# Binder edits against the Tyr114 site of an RsbRD N-terminal domain protein

Tyr114 is the most distinctive residue of this site: an aromatic ring with a polar hydroxyl, in a target helix that also supplies Leu111, Leu113 and Met117. Pro110 adds more greasy surface, while Glu95, Glu102, Asp124, Arg108 and Arg121 bring charge. The target is the RsbT co-antagonist protein RsbRD N-terminal domain-containing protein from Acidobacteriota. Every structure and every binding outcome here comes from computation; none has been measured.

Target sequence: MIALRLVRLIEEHSDQLSQELLNRFRNSPMTRDMAKVPSHELRERTNEILHNLGDWLLHKREAEVEQRYRTLGVRRASQDVSLSDFCWALVLTKEHIWEFLEGQGLLRGPLELYGEMELLRLLDQFFDHAICYAAEGFEQARADAVASTVNSSRRHGQETRA

The binder is an 80-residue, three-helix minibinder. In helix 1, Phe11, Met14, Arg15 and Leu18 pack on target Tyr114, and the backbone of Phe11 hydrogen-bonds to it. Phe42 in helix 2 meets target Met117. In helix 3, Arg60 and Arg64 form salt bridges with target Glu95, Arg67 pairs with Glu102, and Leu68 packs on Trp98, Glu116 and Met117.

Starting binder sequence: SRIERRLARLFEEMREVLERMLARGDVDDDDVAEMERIFAEFEAALLEMLETTRSPPEKRSARRQLRLLRRMIRAFRRAN

This is the structural model for those sequences.
Amino acid sequence: MIALRLVRLIEEHSDQLSQELLNRFRNSPMTRDMAKVPSHELRERTNEILHNLGDWLLHKREAEVEQRYRTLGVRRASQDVSLSDFCWALVLTKEHIWEFLEGQGLLRGPLELYGEMELLRLLDQFFDHAICYAAEGFEQARADAVASTVNSSRRHGQETRA
Amino acid sequence: SRIERRLARLFEEMREVLERMLARGDVDDDDVAEMERIFAEFEAALLEMLETTRSPPEKRSARRQLRLLRRMIRAFRRAN
Repeated sequence: MIALRLVRLIEEHSDQLSQELLNRFRNSPMTRDMAKVPSHELRERTNEILHNLGDWLLHKREAEVEQRYRTLGVRRASQDVSLSDFCWALVLTKEHIWEFLEGQGLLRGPLELYGEMELLRLLDQFFDHAICYAAEGFEQARADAVASTVNSSRRHGQETRA
Repeated sequence: SRIERRLARLFEEMREVLERMLARGDVDDDDVAEMERIFAEFEAALLEMLETTRSPPEKRSARRQLRLLRRMIRAFRRAN
């Protein structure tokens, strides 16, 4: 990957970026429900991606990305976060990474600029898949909760007849 | 989509030319001509995407790629 220097730069600033993302989620009307996630948990989840970005983009298998984001989707559903706010939080994470790179002013030659475009295309693909997997996990958790409620109501009604 | 496949192919072609120039340590007239063709076709594809897509995220991504491409074109021409 030609853009490895850029990936490393993001990873080296992961603490800063994670804190800025928490502030961004708090201040954006599209992500208000993210306030329902404990601040330390939200920071930890974002930092795990940003600190290990090269691993997630280049080395994790598709099944591992799916597992992580399905699990996260289930978690956000249990925390009463709307699917819309959750998906926007993932979009804003990608946007924040990109805005950080634009602010660095590091690109000078054609090869470095090609590398930045390479990273942009990889980030787009990663977050597109992440959003889809997260939504699938979220929707599955909601369906499971509905099924559990229906079964409990059916059992309760049967018990009271006696 | 058709445009996305064309962009992917052009992006790979661009990498191949850049890597040849790097490996040789020099840029000849054939490299310049090939890179200029790729730049023109890539820019045209991004502009077509901007005109045809109704997806705000796709539009934003295409605008970012266009800005990077134009910076790359300027840097390339300054060097050659």

## 1. Arg78→Ala

The Arg78→Ala mutant is predicted to bind about as tightly as the parent sequence, which stays in place. Residue 78 lies near the end of helix 3 and has no steady contact with the target, either as arginine or as alanine. Removing a long, charged side chain there probably matters little because it has no partner to lose.

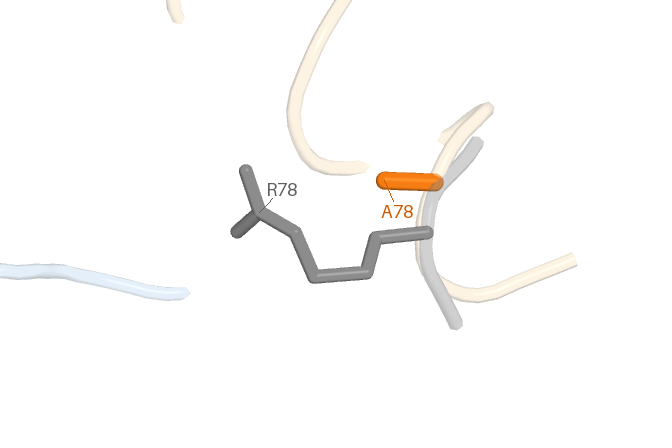
Close-up of Arg78→Ala, with the old side chain in gray and the new one in orange; target residues are blue in these views, but none is close enough to be drawn here. Each close-up shows one of several predicted models, with close polar atoms joined by dashes; only those that persist from model to model count as bonds in the text.

## 2. Arg15→Gly

Changing Arg15→Gly gives a mutant that is predicted to bind more tightly, and it becomes the parent sequence. Arg15, in helix 1, packs on target Tyr114; Gly15 has almost no contact with it. The contacts alone don't explain a gain that comes with lost packing. One possible inference is that a bulky, charged side chain is a poor fit beside this ring.

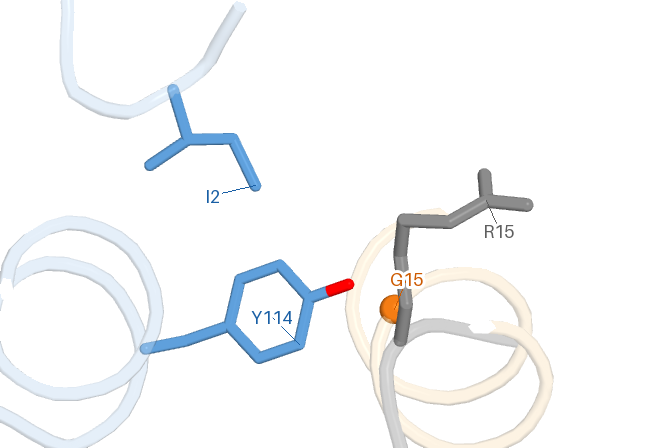
Close-up of Arg15→Gly with target residues Ile2 and Tyr114.

## 3. Met72→Ile

With Met72→Ile, predicted binding is essentially unchanged, so the edit is not kept. Met72 in helix 3 packs on target Leu113 and Tyr114. Ile72 keeps Leu113 but exchanges Tyr114 for Met117, and nearby Ala75 loses its contact with target Gly109. Both side chains are greasy and similar in size, which may be why the swap roughly balances out.

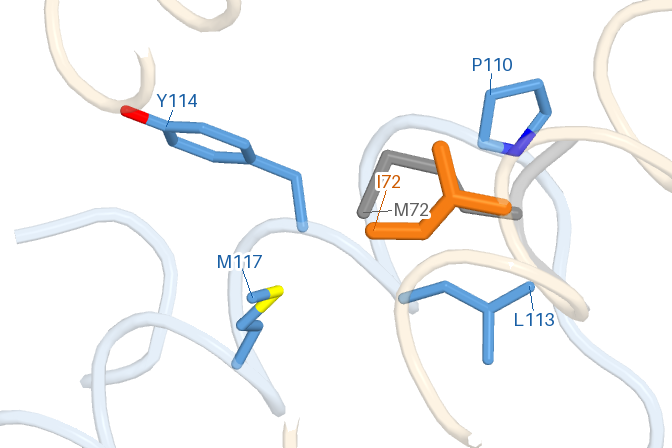
Close-up of Met72→Ile with target residues Pro110, Leu113, Tyr114 and Met117.

## 4. Ala8→Ile

The Ala8→Ile mutant is predicted to bind more weakly than the parent sequence, which is retained. Residue 8 in helix 1 only grazes target Arg121, before and after the edit. Met72 even gains packing on target Pro110, so the listed contacts don't account for the loss. The added bulk may be hard to accommodate at this position.

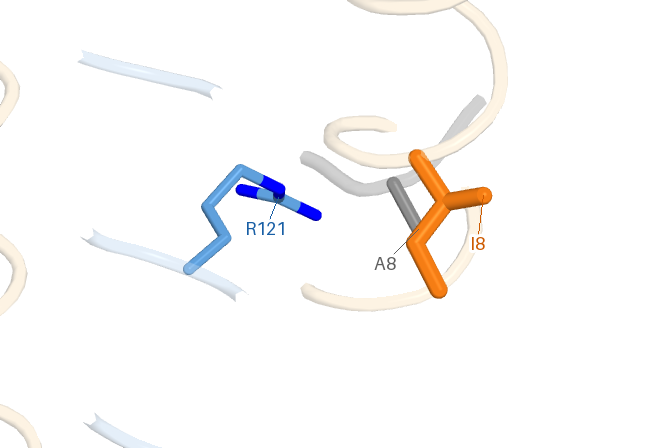
Close-up of Ala8→Ile with target residue Arg121.

## 5. Ile3→Val

Ile3→Val leaves predicted binding level with the parent sequence, and the edit is dropped. Residue 3, near the start of helix 1, has no steady target contact in either form. The change removes a single methylene group from a greasy side chain, a small alteration at a place the target doesn't appear to sense.

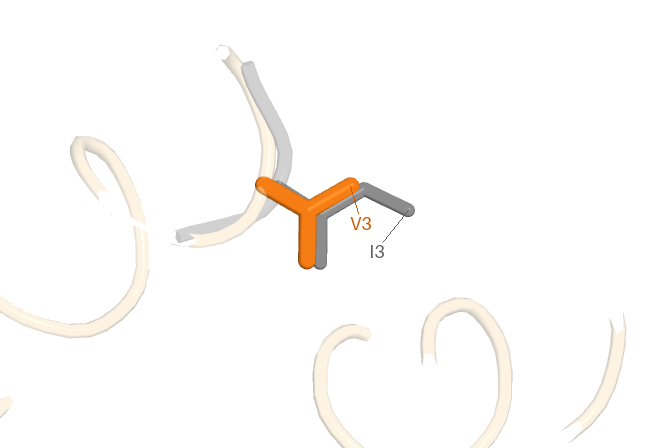
Close-up of Ile3→Val; no target residue is close enough to be drawn.

## 6. Leu7→Phe

The Leu7→Phe mutant is predicted to bind far more weakly, so leucine remains. Residue 7 in helix 1 has only marginal contact with target Arg121, whether leucine or phenylalanine. Elsewhere, Gln65 loses its hydrogen bond to Arg121, while Met72 gains packing on Pro110. One lost hydrogen bond seems too little to explain so large a drop; the larger aromatic ring may disturb the surrounding packing.

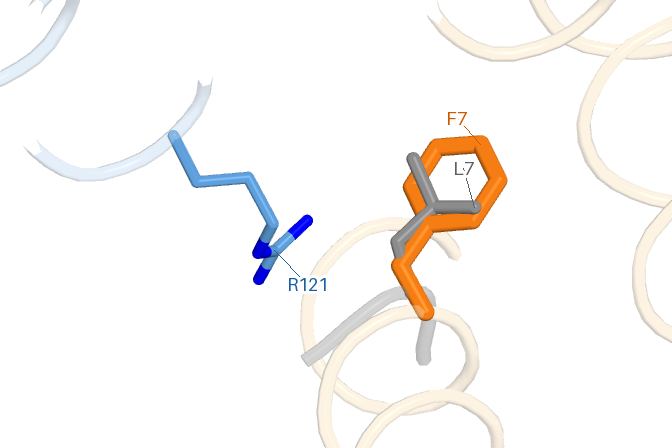
Close-up of Leu7→Phe with target residue Arg121.

## 7. Arg64→Lys

Arg64→Lys is predicted to tighten binding, and this mutant is the new parent sequence. In helix 3, Arg64 forms a salt bridge with target Glu95 and packs on Trp98 and Leu120. Lys64 does all of this too, while Ala75 loses contact with Gly109. The contacts therefore show why the edit is tolerated, since the positive charge opposite Glu95 is kept, but not why it helps.

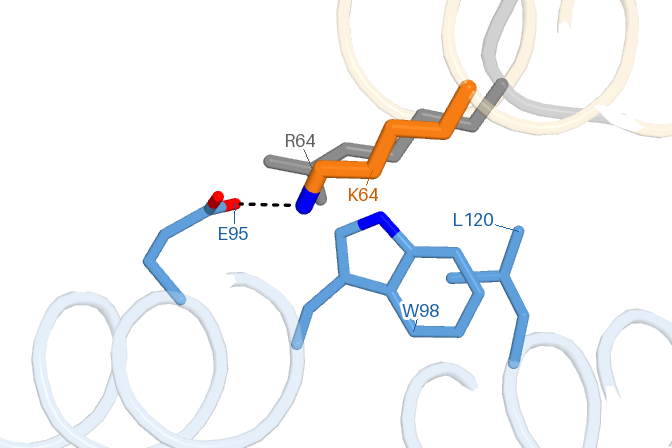
Close-up of Arg64→Lys with target residues Glu95, Trp98 and Leu120.

## 8. Ala23→Gly, Arg71→Leu and Met72→Ile

This mutant combines Ala23→Gly, Arg71→Leu and Met72→Ile, and it is predicted to bind about as well as the parent sequence; none of the three is carried forward. Residue 23 in helix 1 has no steady target contact in either form. In helix 3, Leu71 packs on target Leu113 as Arg71 did, whereas Ile72 keeps Leu113 but loses Pro110 and Tyr114. Gains and losses may cancel, but the combination can't show which edit does what.

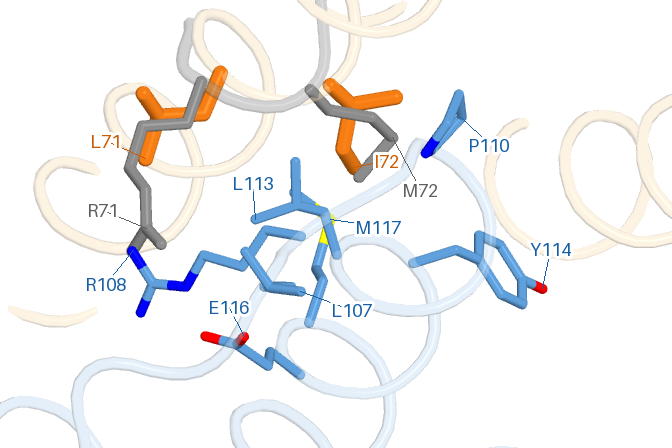
Close-up of Arg71→Leu and Met72→Ile with target residues Leu107, Arg108, Pro110, Leu113, Tyr114, Glu116 and Met117.

## 9. Met14→Leu, Glu19→Leu and Leu22→Asp

Met14→Leu, Glu19→Leu and Leu22→Asp, all in helix 1, together give a mutant that is predicted to bind more tightly, and all three are kept. Leu14 packs on target Tyr114 as Met14 did. Glu19 has no steady contact, but Leu19 packs on Ile2 and Leu111. Leu22 hardly meets Leu111, while Asp22 packs on it, and Leu18 adds Pro110. The extra greasy contact around residue 19 may contribute, though no single edit can be credited.

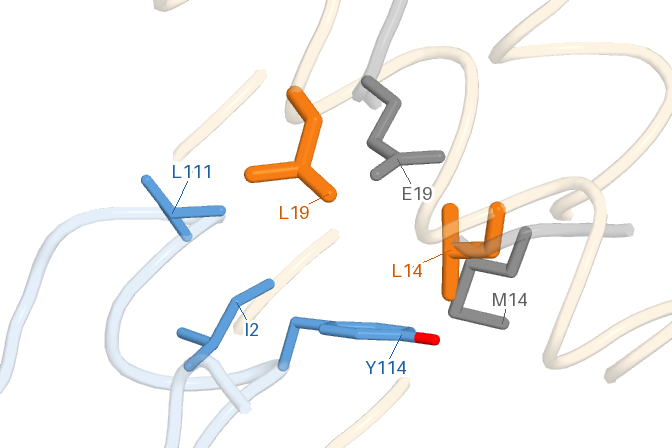
Close-up of Met14→Leu and Glu19→Leu with target residues Ile2, Leu111 and Tyr114.

## 10. Leu18→Arg

Predicted binding becomes far weaker with Leu18→Arg, and the parent sequence stands. Leu18 in helix 1 packs on target Pro110 and Tyr114; Arg18 keeps only Tyr114. Leu19 also loses Ile2, Asp22 loses Leu111 and Met72 loses Pro110. A new salt bridge between Arg60 and target Glu95 doesn't make up for this. The likely reason is that a charged side chain is poorly suited to such a greasy patch.

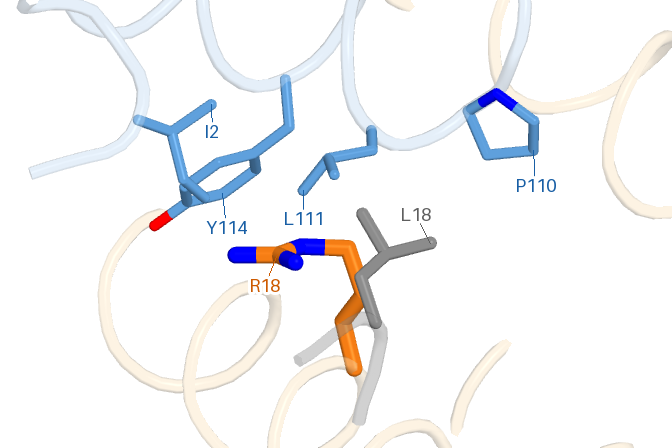
Close-up of Leu18→Arg with target residues Ile2, Pro110, Leu111 and Tyr114.

## 11. Leu68→Asp

The Leu68→Asp mutant is predicted to bind far more weakly and is set aside. Leu68 in helix 3 packs on target Trp98, Glu116 and Met117. For Asp68 the model gives no reliable placement, so its new contacts can't be read. A negative charge near Glu116, in place of a greasy side chain beside Trp98 and Met117, would be expected to be unfavorable.

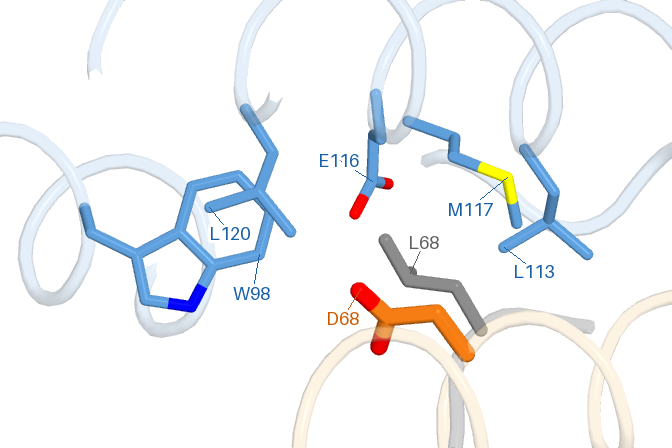
Close-up of Leu68→Asp, with the mutant laid onto the earlier design's pose, and target residues Trp98, Leu113, Glu116, Met117 and Leu120.

## 12. Phe76→Leu

Phe76→Leu is predicted to weaken binding, so phenylalanine stays. Residue 76 in helix 3 packs on target Pro110 in both forms, and the list of partners doesn't change. What differs is the side chain: leucine is smaller and lacks the aromatic ring, so it may cover the proline less well.

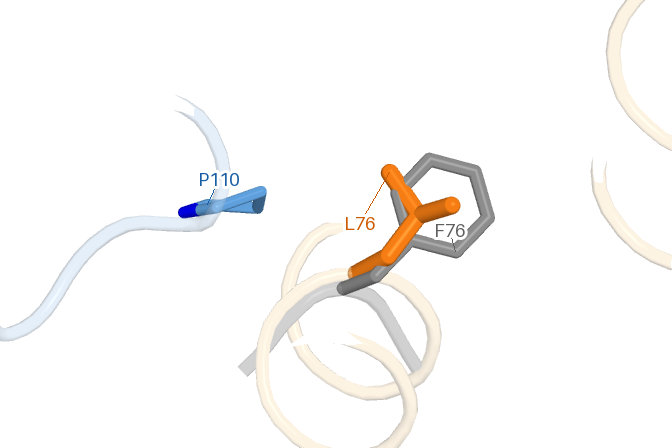
Close-up of Phe76→Leu with target residue Pro110.

## 13. Arg71→Leu

Arg71→Leu, now made alone, yields a mutant that is predicted to bind more tightly, and it replaces the parent sequence. Arg71 in helix 3 packs on target Leu113 but sits close to Arg108, which carries the same charge. Leu71 keeps the Leu113 contact without that clash of charges, a plausible source of the gain, although Arg67 now comes close to Arg108 instead. The same edit showed no net benefit earlier, when it came with two others in a different parent sequence.

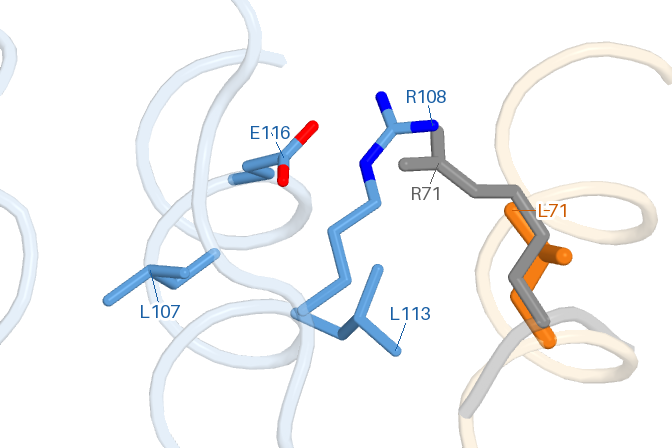
Close-up of Arg71→Leu with target residues Leu107, Arg108, Leu113 and Glu116.

## 14. Glu12→Arg

The Glu12→Arg mutant is predicted to bind neither more tightly nor more weakly, and the edit is not retained. Residue 12 in helix 1 has only slight contact with target Tyr114 in both forms. Even a full reversal of charge has little predicted effect, probably because the side chain has no close charged partner on the target.

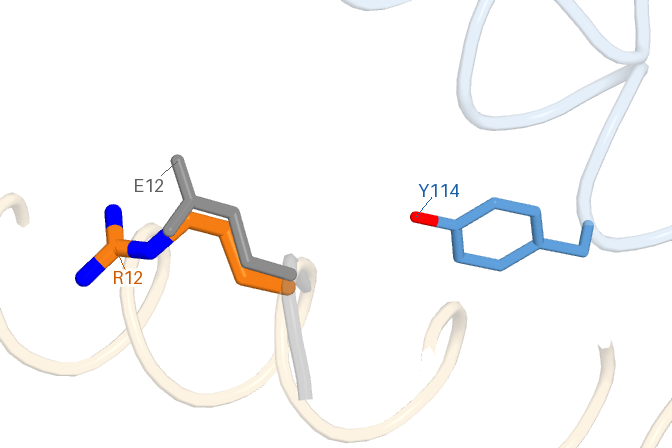
Close-up of Glu12→Arg with target residue Tyr114.

## 15. Leu68→Lys

Leu68→Lys is predicted to bind more weakly, so leucine is kept again. Lys68 still packs on target Trp98 and Met117 and gains salt bridges with Glu102 and Glu116. It also lies close to the like-charged Arg108, and Gln65 loses its packing on Arg121. The new salt bridges apparently don't repay the cost of placing a charge where a greasy side chain fits.

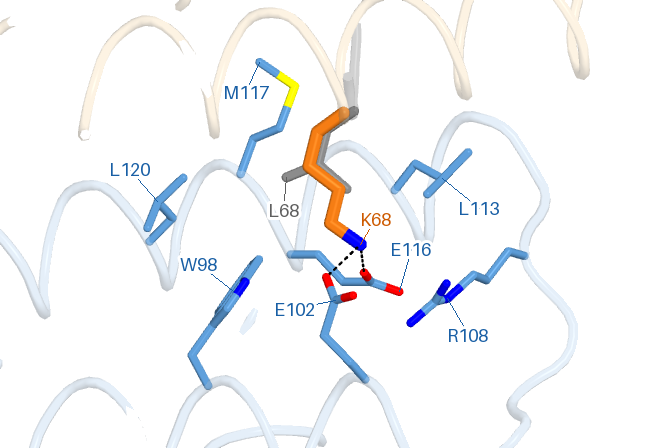
Close-up of Leu68→Lys with target residues Trp98, Glu102, Arg108, Leu113, Glu116, Met117 and Leu120.

## 16. Arg67→Asn

For Arg67→Asn, predicted binding is much the same as before, and the parent sequence is unchanged. Arg67 in helix 3 forms a salt bridge with target Glu102 but is also close to Arg108. Asn67 has no steady target contact. Losing an attraction and a repulsion together may leave little net change.

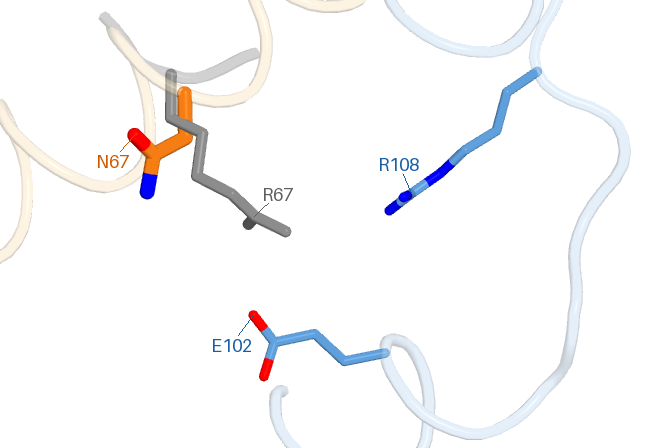
Close-up of Arg67→Asn with target residues Glu102 and Arg108.

## 17. Phe11→Met, Gly15→Leu and Asp22→Phe

The mutant carrying Phe11→Met, Gly15→Leu and Asp22→Phe, all in helix 1, is predicted to match the parent sequence, and none of its edits is adopted. Met11 keeps the backbone hydrogen bond to target Tyr114 and the packing on Tyr114, Met117, Glu118 and Arg121. Leu15 gains Ile2 and Tyr114, but Phe22 loses Leu111 and Leu19 loses Ile2. Greasy contacts gained and lost may offset one another; the separate effects remain unknown.

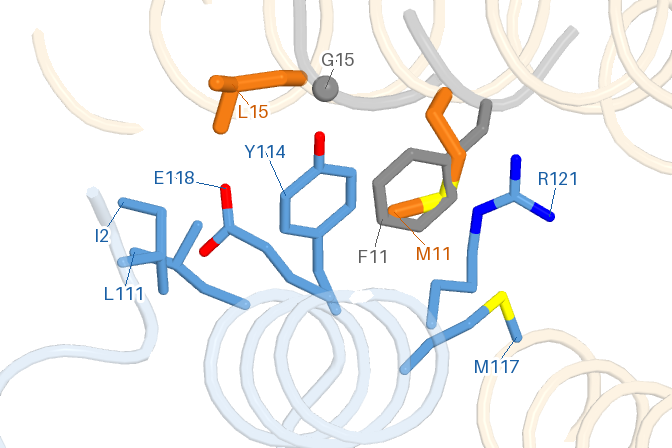
Close-up of Phe11→Met and Gly15→Leu with target residues Ile2, Leu111, Tyr114, Met117, Glu118 and Arg121.

## The final design

The best design overall is the Arg71→Leu mutant. It carries Met14→Leu, Arg15→Gly, Glu19→Leu, Leu22→Asp, Arg64→Lys and Arg71→Leu, and is predicted to bind far more tightly than the starting binder, through an interface modelled with confidence.

Final binder sequence: SRIERRLARLFEELGEVLLRMDARGDVDDDDVAEMERIFAEFEAALLEMLETTRSPPEKRSARKQLRLLRLMIRAFRRAN

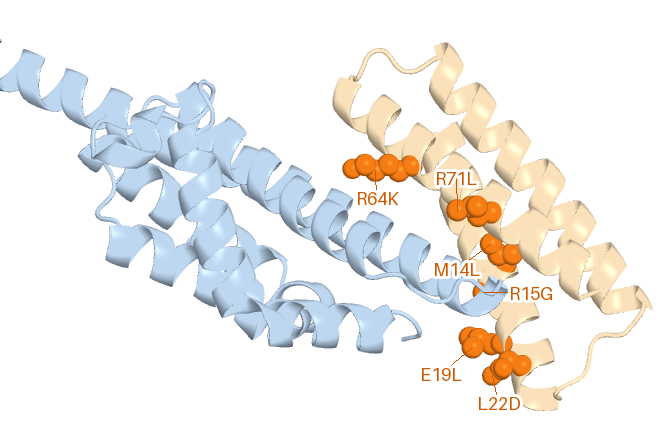
The whole final complex, with the target in pale blue, the binder in pale orange and the side chains that differ from the start as orange spheres.

## What this target wants from a binder

The predictions favor a greasy core facing Tyr114, Pro110, Trp98 and Met117. Binder positions 18 and 68 carry much of it: leucine is preferred at both, arginine at 18 is strongly disfavored, and at 68 aspartate costs more than lysine. Position 76 favors phenylalanine over leucine against Pro110. Position 72 accepts methionine or isoleucine.

Charge is favored where it has an opposite partner and little else to disturb. Lysine at 64 keeps the salt bridge with target Glu95 and is preferred to arginine. Near target Arg108, leucine at 71 is favored over arginine, though its benefit appears only when the edit is made alone. The salt bridge from Arg67 to Glu102 seems dispensable.

On helix 1, glycine at 15 is favored over arginine, while leucine there has been tried only in company, without net change. Leucine at 14 and 19 with aspartate at 22 is favored as a set, not residue by residue. Extra bulk at 7 and 8 is best avoided, even though those positions hardly meet the target. Positions 3, 12 and 78 tolerate the changes tried and offer little leverage.